The target was a DUF488 domain-containing protein from Planctomycetota.

Target sequence: MSVGIKTKSIYDEGTPGEGFRLLVMRRWPRGIRKTRIDEWDRDLSPSLGLLNDWIKKKIHFKEFKKRYVNEMRGSLQRQKIQLLAERAEKETIILLCHEEEDTYCHRKMLKELIDKCR

Starting nanobody binder, numbered sequentially along its chain: DVQLVESGGGLVQPGGSLRLSCAASESISGHYSMAWYRQGPGEQRELVAVITSEGLTNYADSVKGRFTISRDNAKNMVYLLMSNLRPEDTAVYYCNRSTSGPWGQGTQVTVSS

Predicted structure:
Amino acid sequence: MSVGIKTKSIYDEGTPGEGFRLLVMRRWPRGIRKTRIDEWDRDLSPSLGLLNDWIKKKIHFKEFKKRYVNEMRGSLQRQKIQLLAERAEKETIILLCHEEEDTYCHRKMLKELIDKCR
Amino acid sequence: DVQLVESGGGLVQPGGSLRLSCAASESISGHYSMAWYRQGPGEQRELVAVITSEGLTNYADSVKGRFTISRDNAKNMVYLLMSNLRPEDTAVYYCNRSTSGPWGQGTQVTVSS
């Protein structure tokens, strides 16, 4: 198995042994059983305020990215990102959220943050 | 939302030990990182320790080597064993799985001669 951080939609088909499945969503995704994930972490997802501003189209993606990265500078978030970076040296971690594509999803930004700590 | 009840605080002399407990109203087994925070008089709440669902831990520099976070998923409990306590450890201690709250009432730890 290759090691590192991968990103994926929670709605994409999982494969046995694909890696440690970390769900990074504020709310539990509809239709998903807890057996589809290994850990659910709300604090590595956008805050409710940021998510609401994005969903209501009050901000564009550049601002969303800037605010999300700033939220990940919190003390808990930094410690969790450091632990994930250390873990990613030994095994594959799959970052999951509901979007089908990475382009405008925080999971890609989170991957980049974790990779910078490696 | 899950309710978290902290207990085990008290008055202790410098150099003493206490074990804090956190009881969760729902299962925390297998899926959540848990953390202890503290808030001293006139201070902002600060992270003390974190434990992942698999038991990996990290600590604030101010408590490394003195505090130990642990969890018992079967009992839905999280613990903080505090050793070699100092007056600056005086604070209300909170456990939580999220920085957004809701926060419980916490448990008071007072370190005083």

All complexes were modeled, and the binding outcomes drawn from them were predictions rather than measurements.

## Variant 1: position 31

Mutating binder histidine 31 to isoleucine was predicted to be detrimental to binding, relative to the starting design. His31, in CDR1, had made a hydrogen bond to the backbone of target Asp38, which an isoleucine side chain cannot do. The variant could not be placed reliably on the target, so the cause stayed uncertain. Histidine was kept.

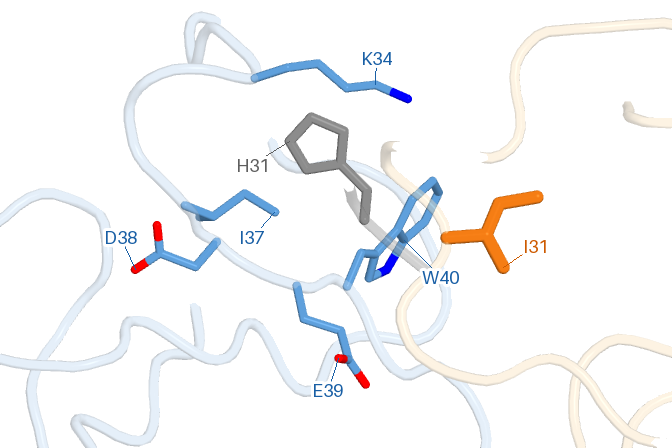
Histidine 31 (gray) to isoleucine (orange), laid onto the earlier pose, with target Lys34, Ile37, Asp38, Glu39 and Trp40 (blue). In every panel, a dashed line is a polar contact in that particular model; only those that persist from model to model count as bonds in the text.

## Variant 2: position 100

Bearing the serine 100 to aspartate mutation, the binder was predicted to bind far more strongly. Ser100, in CDR3, had only grazed target Arg26, whereas the negatively charged aspartate formed a salt bridge with it, the likely source of the gain. Binder Val50 also picked up packing against target Lys80. This became the best design so far.

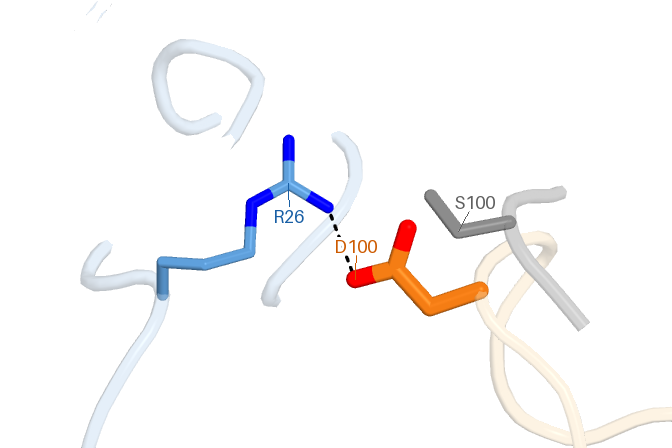
Serine 100 to aspartate, with target Arg26.

## Variant 3: position 98

The serine 98 to methionine variant was expected to bind far less avidly than the best design so far. Binder Ser98, in CDR3, had lightly touched target Arg42 and Asp43. A long, nonpolar side chain may have fitted poorly beside these charges, but no dependable model of the complex emerged to show it. Serine stayed.

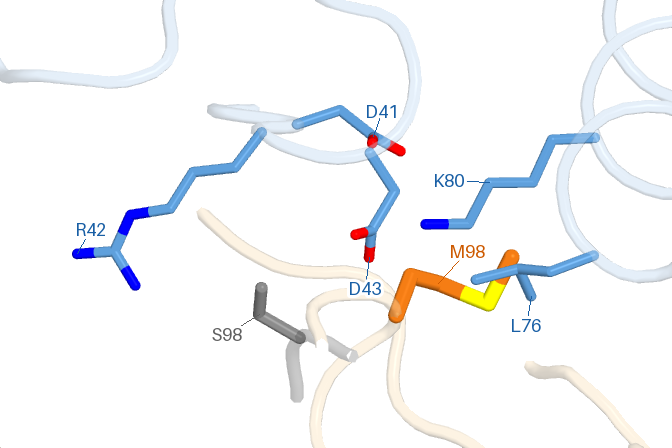
Serine 98 to methionine, laid onto the earlier pose, with target Asp41, Arg42, Asp43, Leu76 and Lys80.

## Variant 4: position 100

Here aspartate 100 to threonine was examined, and predicted binding was greatly diminished. Threonine has a hydroxyl but no charge, so it could not reproduce the salt bridge to target Arg26. The binder's position on the target became uncertain, and aspartate was retained.

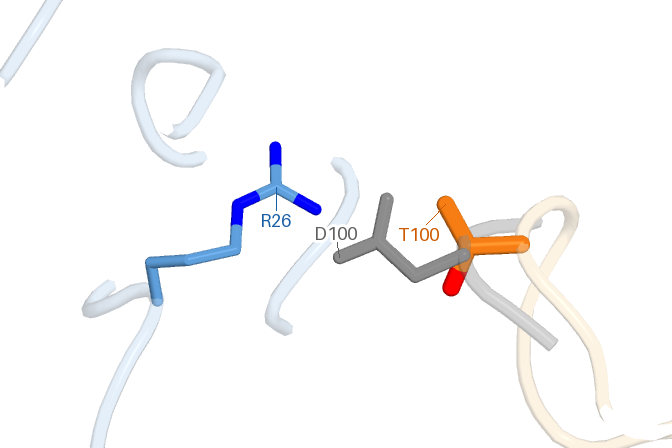
Aspartate 100 to threonine, with target Arg26.

## Variant 5: positions 57 and 98

With threonine 57 to valine and serine 98 to alanine both present, the binder's hold was predicted to loosen sharply. Binder Thr57, in CDR2, had only brushed target Leu83, as Ser98 had brushed target Arg42 and Asp43. Each mutation removed a hydroxyl, but such faint contacts did not explain the loss, and the new complex was unreliable. Neither mutation could be singled out, and both were dropped.

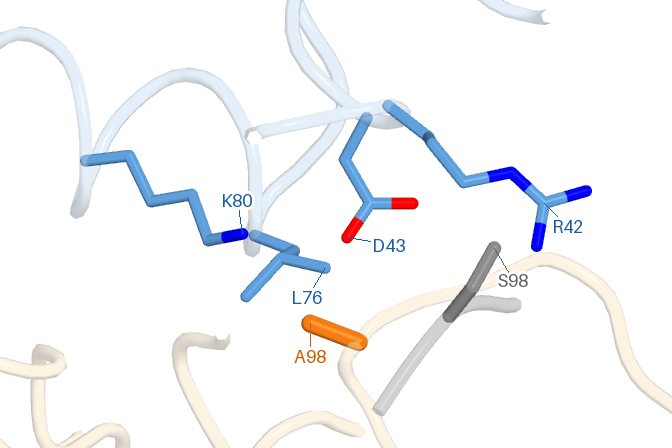
Serine 98 to alanine, with target Arg42, Asp43, Leu76 and Lys80.

## Variant 6: position 53

Serine 53 to methionine was predicted to be highly detrimental relative to the best design so far. Binder Ser53, in CDR2, had rested against target Glu39 and hydrogen-bonded to it through both backbone and side chain. Methionine lacks the hydroxyl and needs much more room, which may be why no convincing bound arrangement was found. It was discarded.

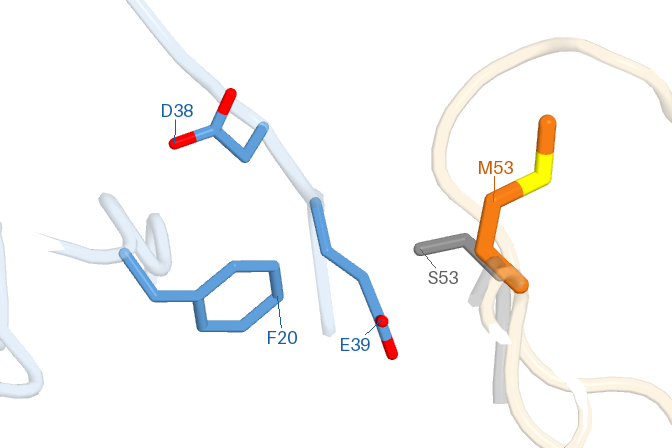
Serine 53 to methionine, with target Phe20, Asp38 and Glu39.

## Variant 7: position 100

Carrying aspartate 100 to asparagine, the binder was predicted to bind far less strongly, and its placement was uncertain. Asparagine nearly matches aspartate in size and shape but is neutral. The comparison therefore suggested that the charge facing target Arg26 was what mattered, and binder Asp100 remained.

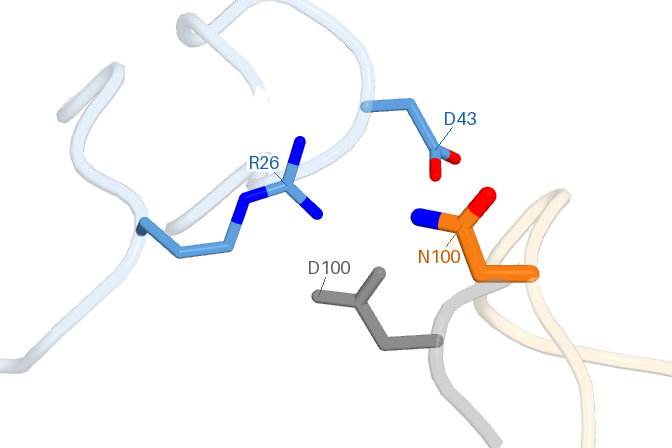
Aspartate 100 to asparagine, with target Arg26 and Asp43.

## Variant 8: position 33

The serine 33 to asparagine variant was expected to bind much less avidly than the best design so far. Binder Ser33, in CDR1, had hydrogen-bonded to target Glu39. Asparagine can also donate hydrogen bonds, so its greater size or different geometry may have been the difficulty. There was no trustworthy structure to check this against, and serine was kept.

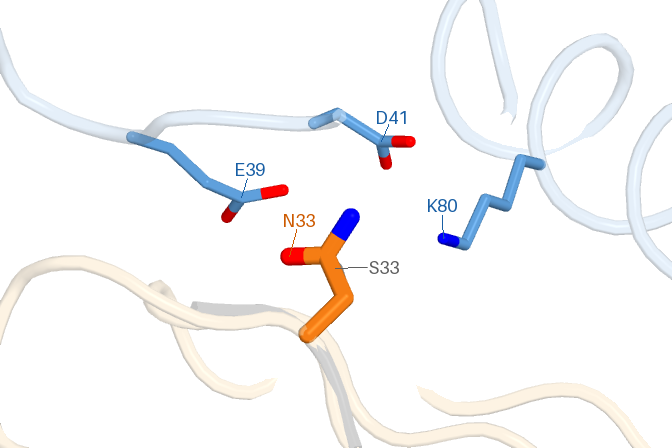
Serine 33 to asparagine, laid onto the earlier pose, with target Glu39, Asp41 and Lys80.

## Variant 9: positions 50 and 100

Valine 50 to leucine and aspartate 100 to glutamate were examined together, and predicted binding was diminished. Binder Glu100 preserved the salt bridge to target Arg26. In CDR2, Val50 had packed against target Leu76 and Lys80, but Leu50 met only Lys80, and binder Asn58 lost its packing against target Gln79. Either larger side chain might have disturbed the fit, and neither was carried forward.

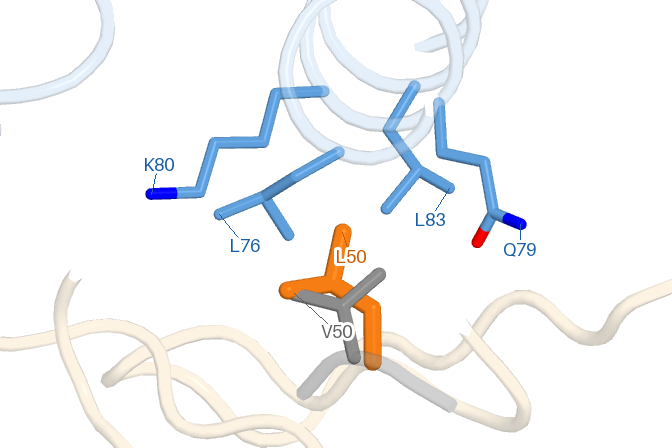
Valine 50 to leucine, with target Leu76, Gln79, Lys80 and Leu83.

## Variant 10: position 98

With serine 98 to aspartate in place, the binder's hold was predicted to tighten greatly. Where serine had made only glancing contact, Asp98 lay against target Arg42 and formed a salt bridge with it. This apparently outweighed both the nearby negative charge of target Asp43 and the loss of the hydrogen bond from binder His31 to target Asp38. The variant, with aspartates at 98 and 100, became the best design so far.

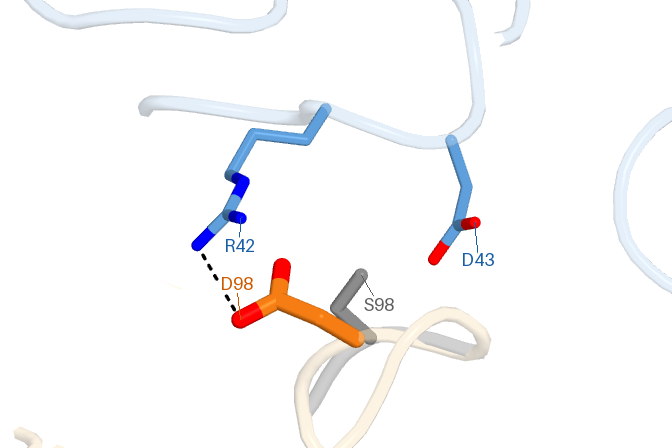
Serine 98 to aspartate, with target Arg42 and Asp43.

## Variant 11: position 100

Returning aspartate 100 to serine was predicted to be detrimental relative to the best design so far. The salt bridge to target Arg26 gave way to faint contacts with Arg26 and Asp43, and binder Asn58 lost a hydrogen bond to target Gln79. Binder Asp98 evidently had not made Asp100 redundant, and both stayed.

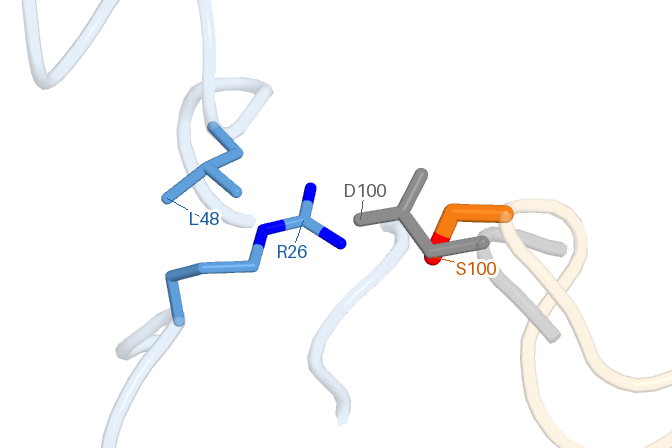
Aspartate 100 to serine, with target Arg26 and Leu48.

## Variant 12: position 57

Bearing threonine 57 to leucine, the binder was predicted to bind less strongly. Both side chains scarcely reached target Leu83, and binder His31 even regained its hydrogen bond to the backbone of target Asp38. The contacts did not account for this result. Threonine was retained.

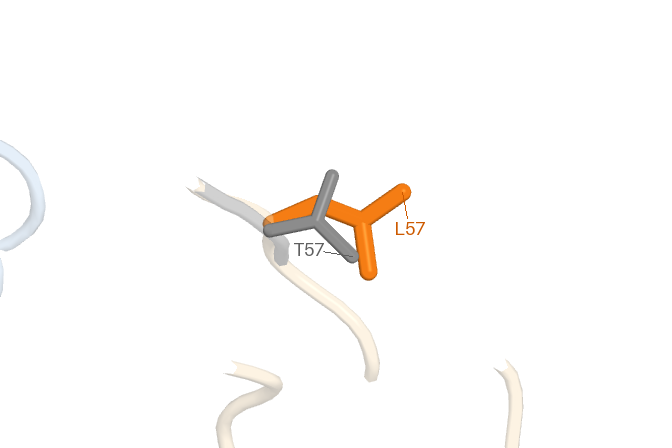
Threonine 57 to leucine, with no target residue close enough to be drawn.

## Variant 13: position 53

The serine 53 to threonine variant was expected to bind less avidly than the best design so far. Threonine kept the hydrogen bonding and packing with target Glu39, so no lost contact explained the decline. Its extra methyl group may have been awkward in a close-fitting site. Serine stayed.

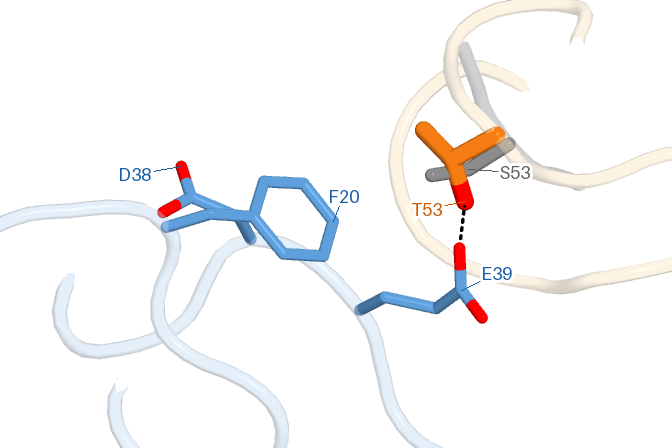
Serine 53 to threonine, with target Phe20, Asp38 and Glu39.

## Variant 14: position 100

Here aspartate 100 to glutamine was examined, and computed binding fell steeply. The longer, neutral side chain packed against target Ser47 and hydrogen-bonded to the backbone of target Leu48, while binder Asp98 took up a salt bridge with target Arg26. These contacts apparently could not replace the pairing of binder Asp100 with that arginine, and the mutation was dropped.

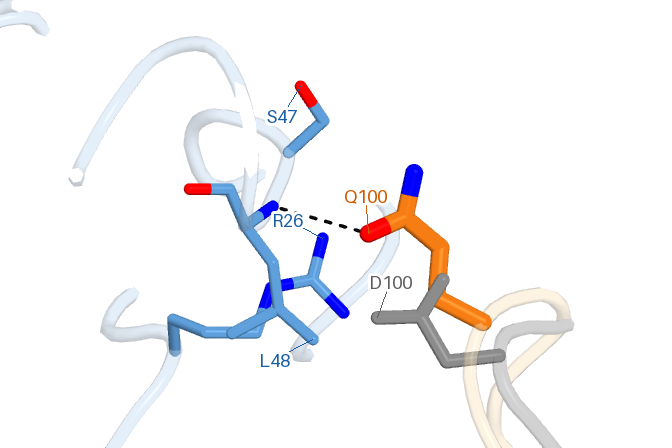
Aspartate 100 to glutamine, with target Arg26, Ser47 and Leu48.

## Variant 15: position 98

With aspartate 98 to threonine present, the binder's hold was predicted to loosen greatly. Threonine replaced the like-charge encounter with target Asp43 by a hydrogen bond, but gave up the salt bridge and packing with target Arg42. Packing was also lost between binder Val50 and target Lys80, and between binder Thr99 and target Asp43. Relieving the repulsion seemed to be worth much less than these contacts, and aspartate was kept.

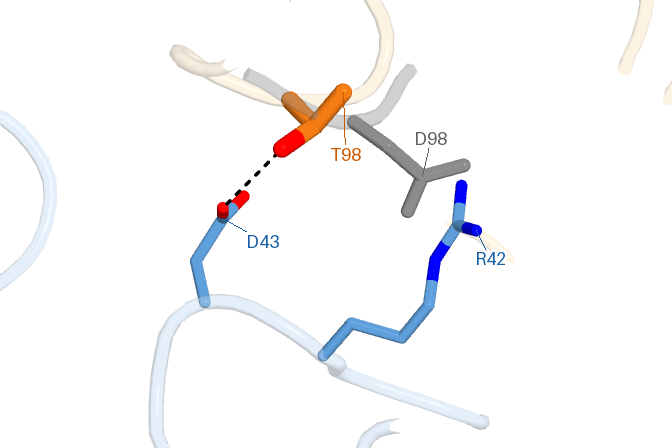
Aspartate 98 to threonine, with target Arg42 and Asp43.

## Variant 16: positions 54 and 58

Glutamate 54 to aspartate with asparagine 58 to glycine, both in CDR2, was predicted to be beneficial relative to the best design so far. The shorter Asp54 kept the salt bridge to target Arg87, but no longer packed against target Phe20 or sat near the like charge of target Glu91. Asn58 had hydrogen-bonded to target Gln79 and packed against it and Leu83, whereas glycine only skimmed them. Binder framework residue Leu47 gained contact with target Ser75. Less repulsion or a closer fit might have helped, but the two effects could not be separated. Both mutations were carried forward.

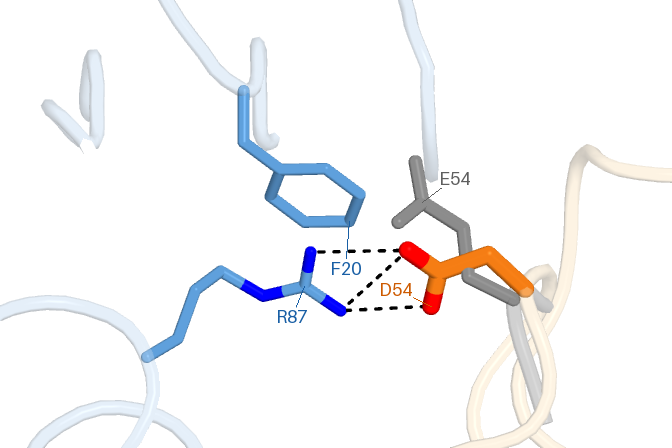
Glutamate 54 to aspartate, with target Phe20 and Arg87.

## Variant 17: position 56

Carrying leucine 56 to valine in CDR2, the binder was predicted to bind less strongly. Leucine had hardly touched target Leu83 and Arg87, whereas valine packed against Arg87. Binder Ser53 gained a hydrogen bond to the backbone of target Asp38, and binder Asp54 met target Phe20 but also approached target Glu39. That repulsion may have offset the added contacts. Leucine remained.

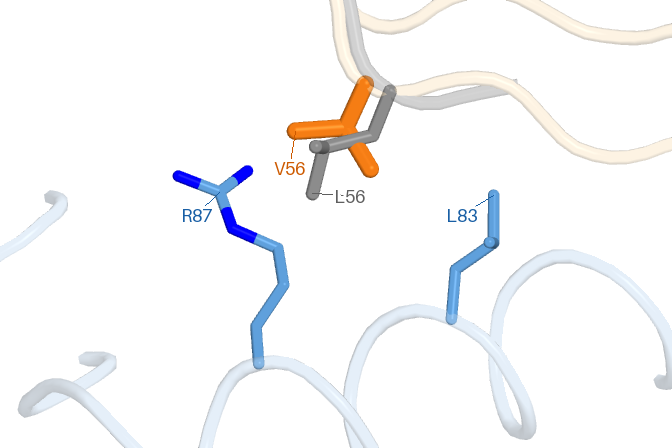
Leucine 56 to valine, with target Leu83 and Arg87.

## Variant 18: positions 53 and 98

The variant combining serine 53 to alanine and aspartate 98 to isoleucine was expected to bind less avidly than the best design so far. Ala53 kept the packing and backbone hydrogen bond with target Glu39 but lost the side-chain bond. Ile98 still lay against target Arg42, without a salt bridge, and binder Asp54 came near the like charge of target Glu39. Either lost polar contact could have contributed, and neither mutation was kept.

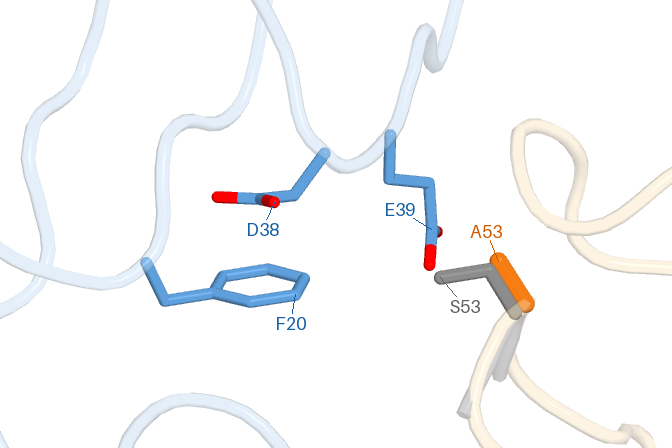
Serine 53 to alanine, with target Phe20, Asp38 and Glu39.

## What the predictions favored

The best design overall was variant 16, predicted to bind far better than the start, with a confidently modeled interface. It carried glutamate 54 to aspartate, asparagine 58 to glycine, serine 98 to aspartate and serine 100 to aspartate.

Final sequence: DVQLVESGGGLVQPGGSLRLSCAASESISGHYSMAWYRQGPGEQRELVAVITSDGLTGYADSVKGRFTISRDNAKNMVYLLMSNLRPEDTAVYYCNRDTDGPWGQGTQVTVSS

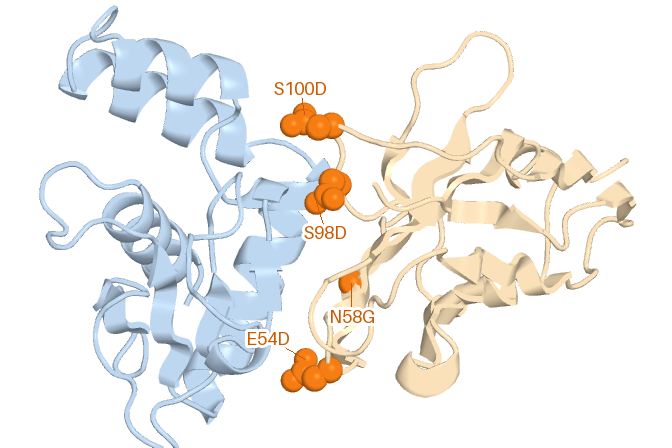
The final complex, with the target pale blue, the binder pale orange and side chains that differ from the start as orange spheres.

Above all, the predictions favored short acidic side chains facing the target's arginines: binder Asp100 against Arg26 and binder Asp98 against Arg42. Binder Asp54 paired similarly with target Arg87, although its benefit was seen only together with Gly58.

Small hydroxyl side chains suited the polar surface nearby. In the final model, binder Ser53 hydrogen-bonded to target Glu39, Ser33 to target Asp41 and Lys80, and Thr99 to target Asp43. The binder's His31 and Tyr32 met target Lys34 and Trp40, while its nonpolar Leu47 and Val50 covered the target helix around Leu76.

The predictions disfavored neutral residues at binder positions 98 and 100, larger replacements for serine at 33 and 53, and the aliphatic substitutions tried at 31, 56 and 57. Added contacts alone did not ensure a gain, and the largest predicted improvements came from placing a negative charge within reach of a target arginine.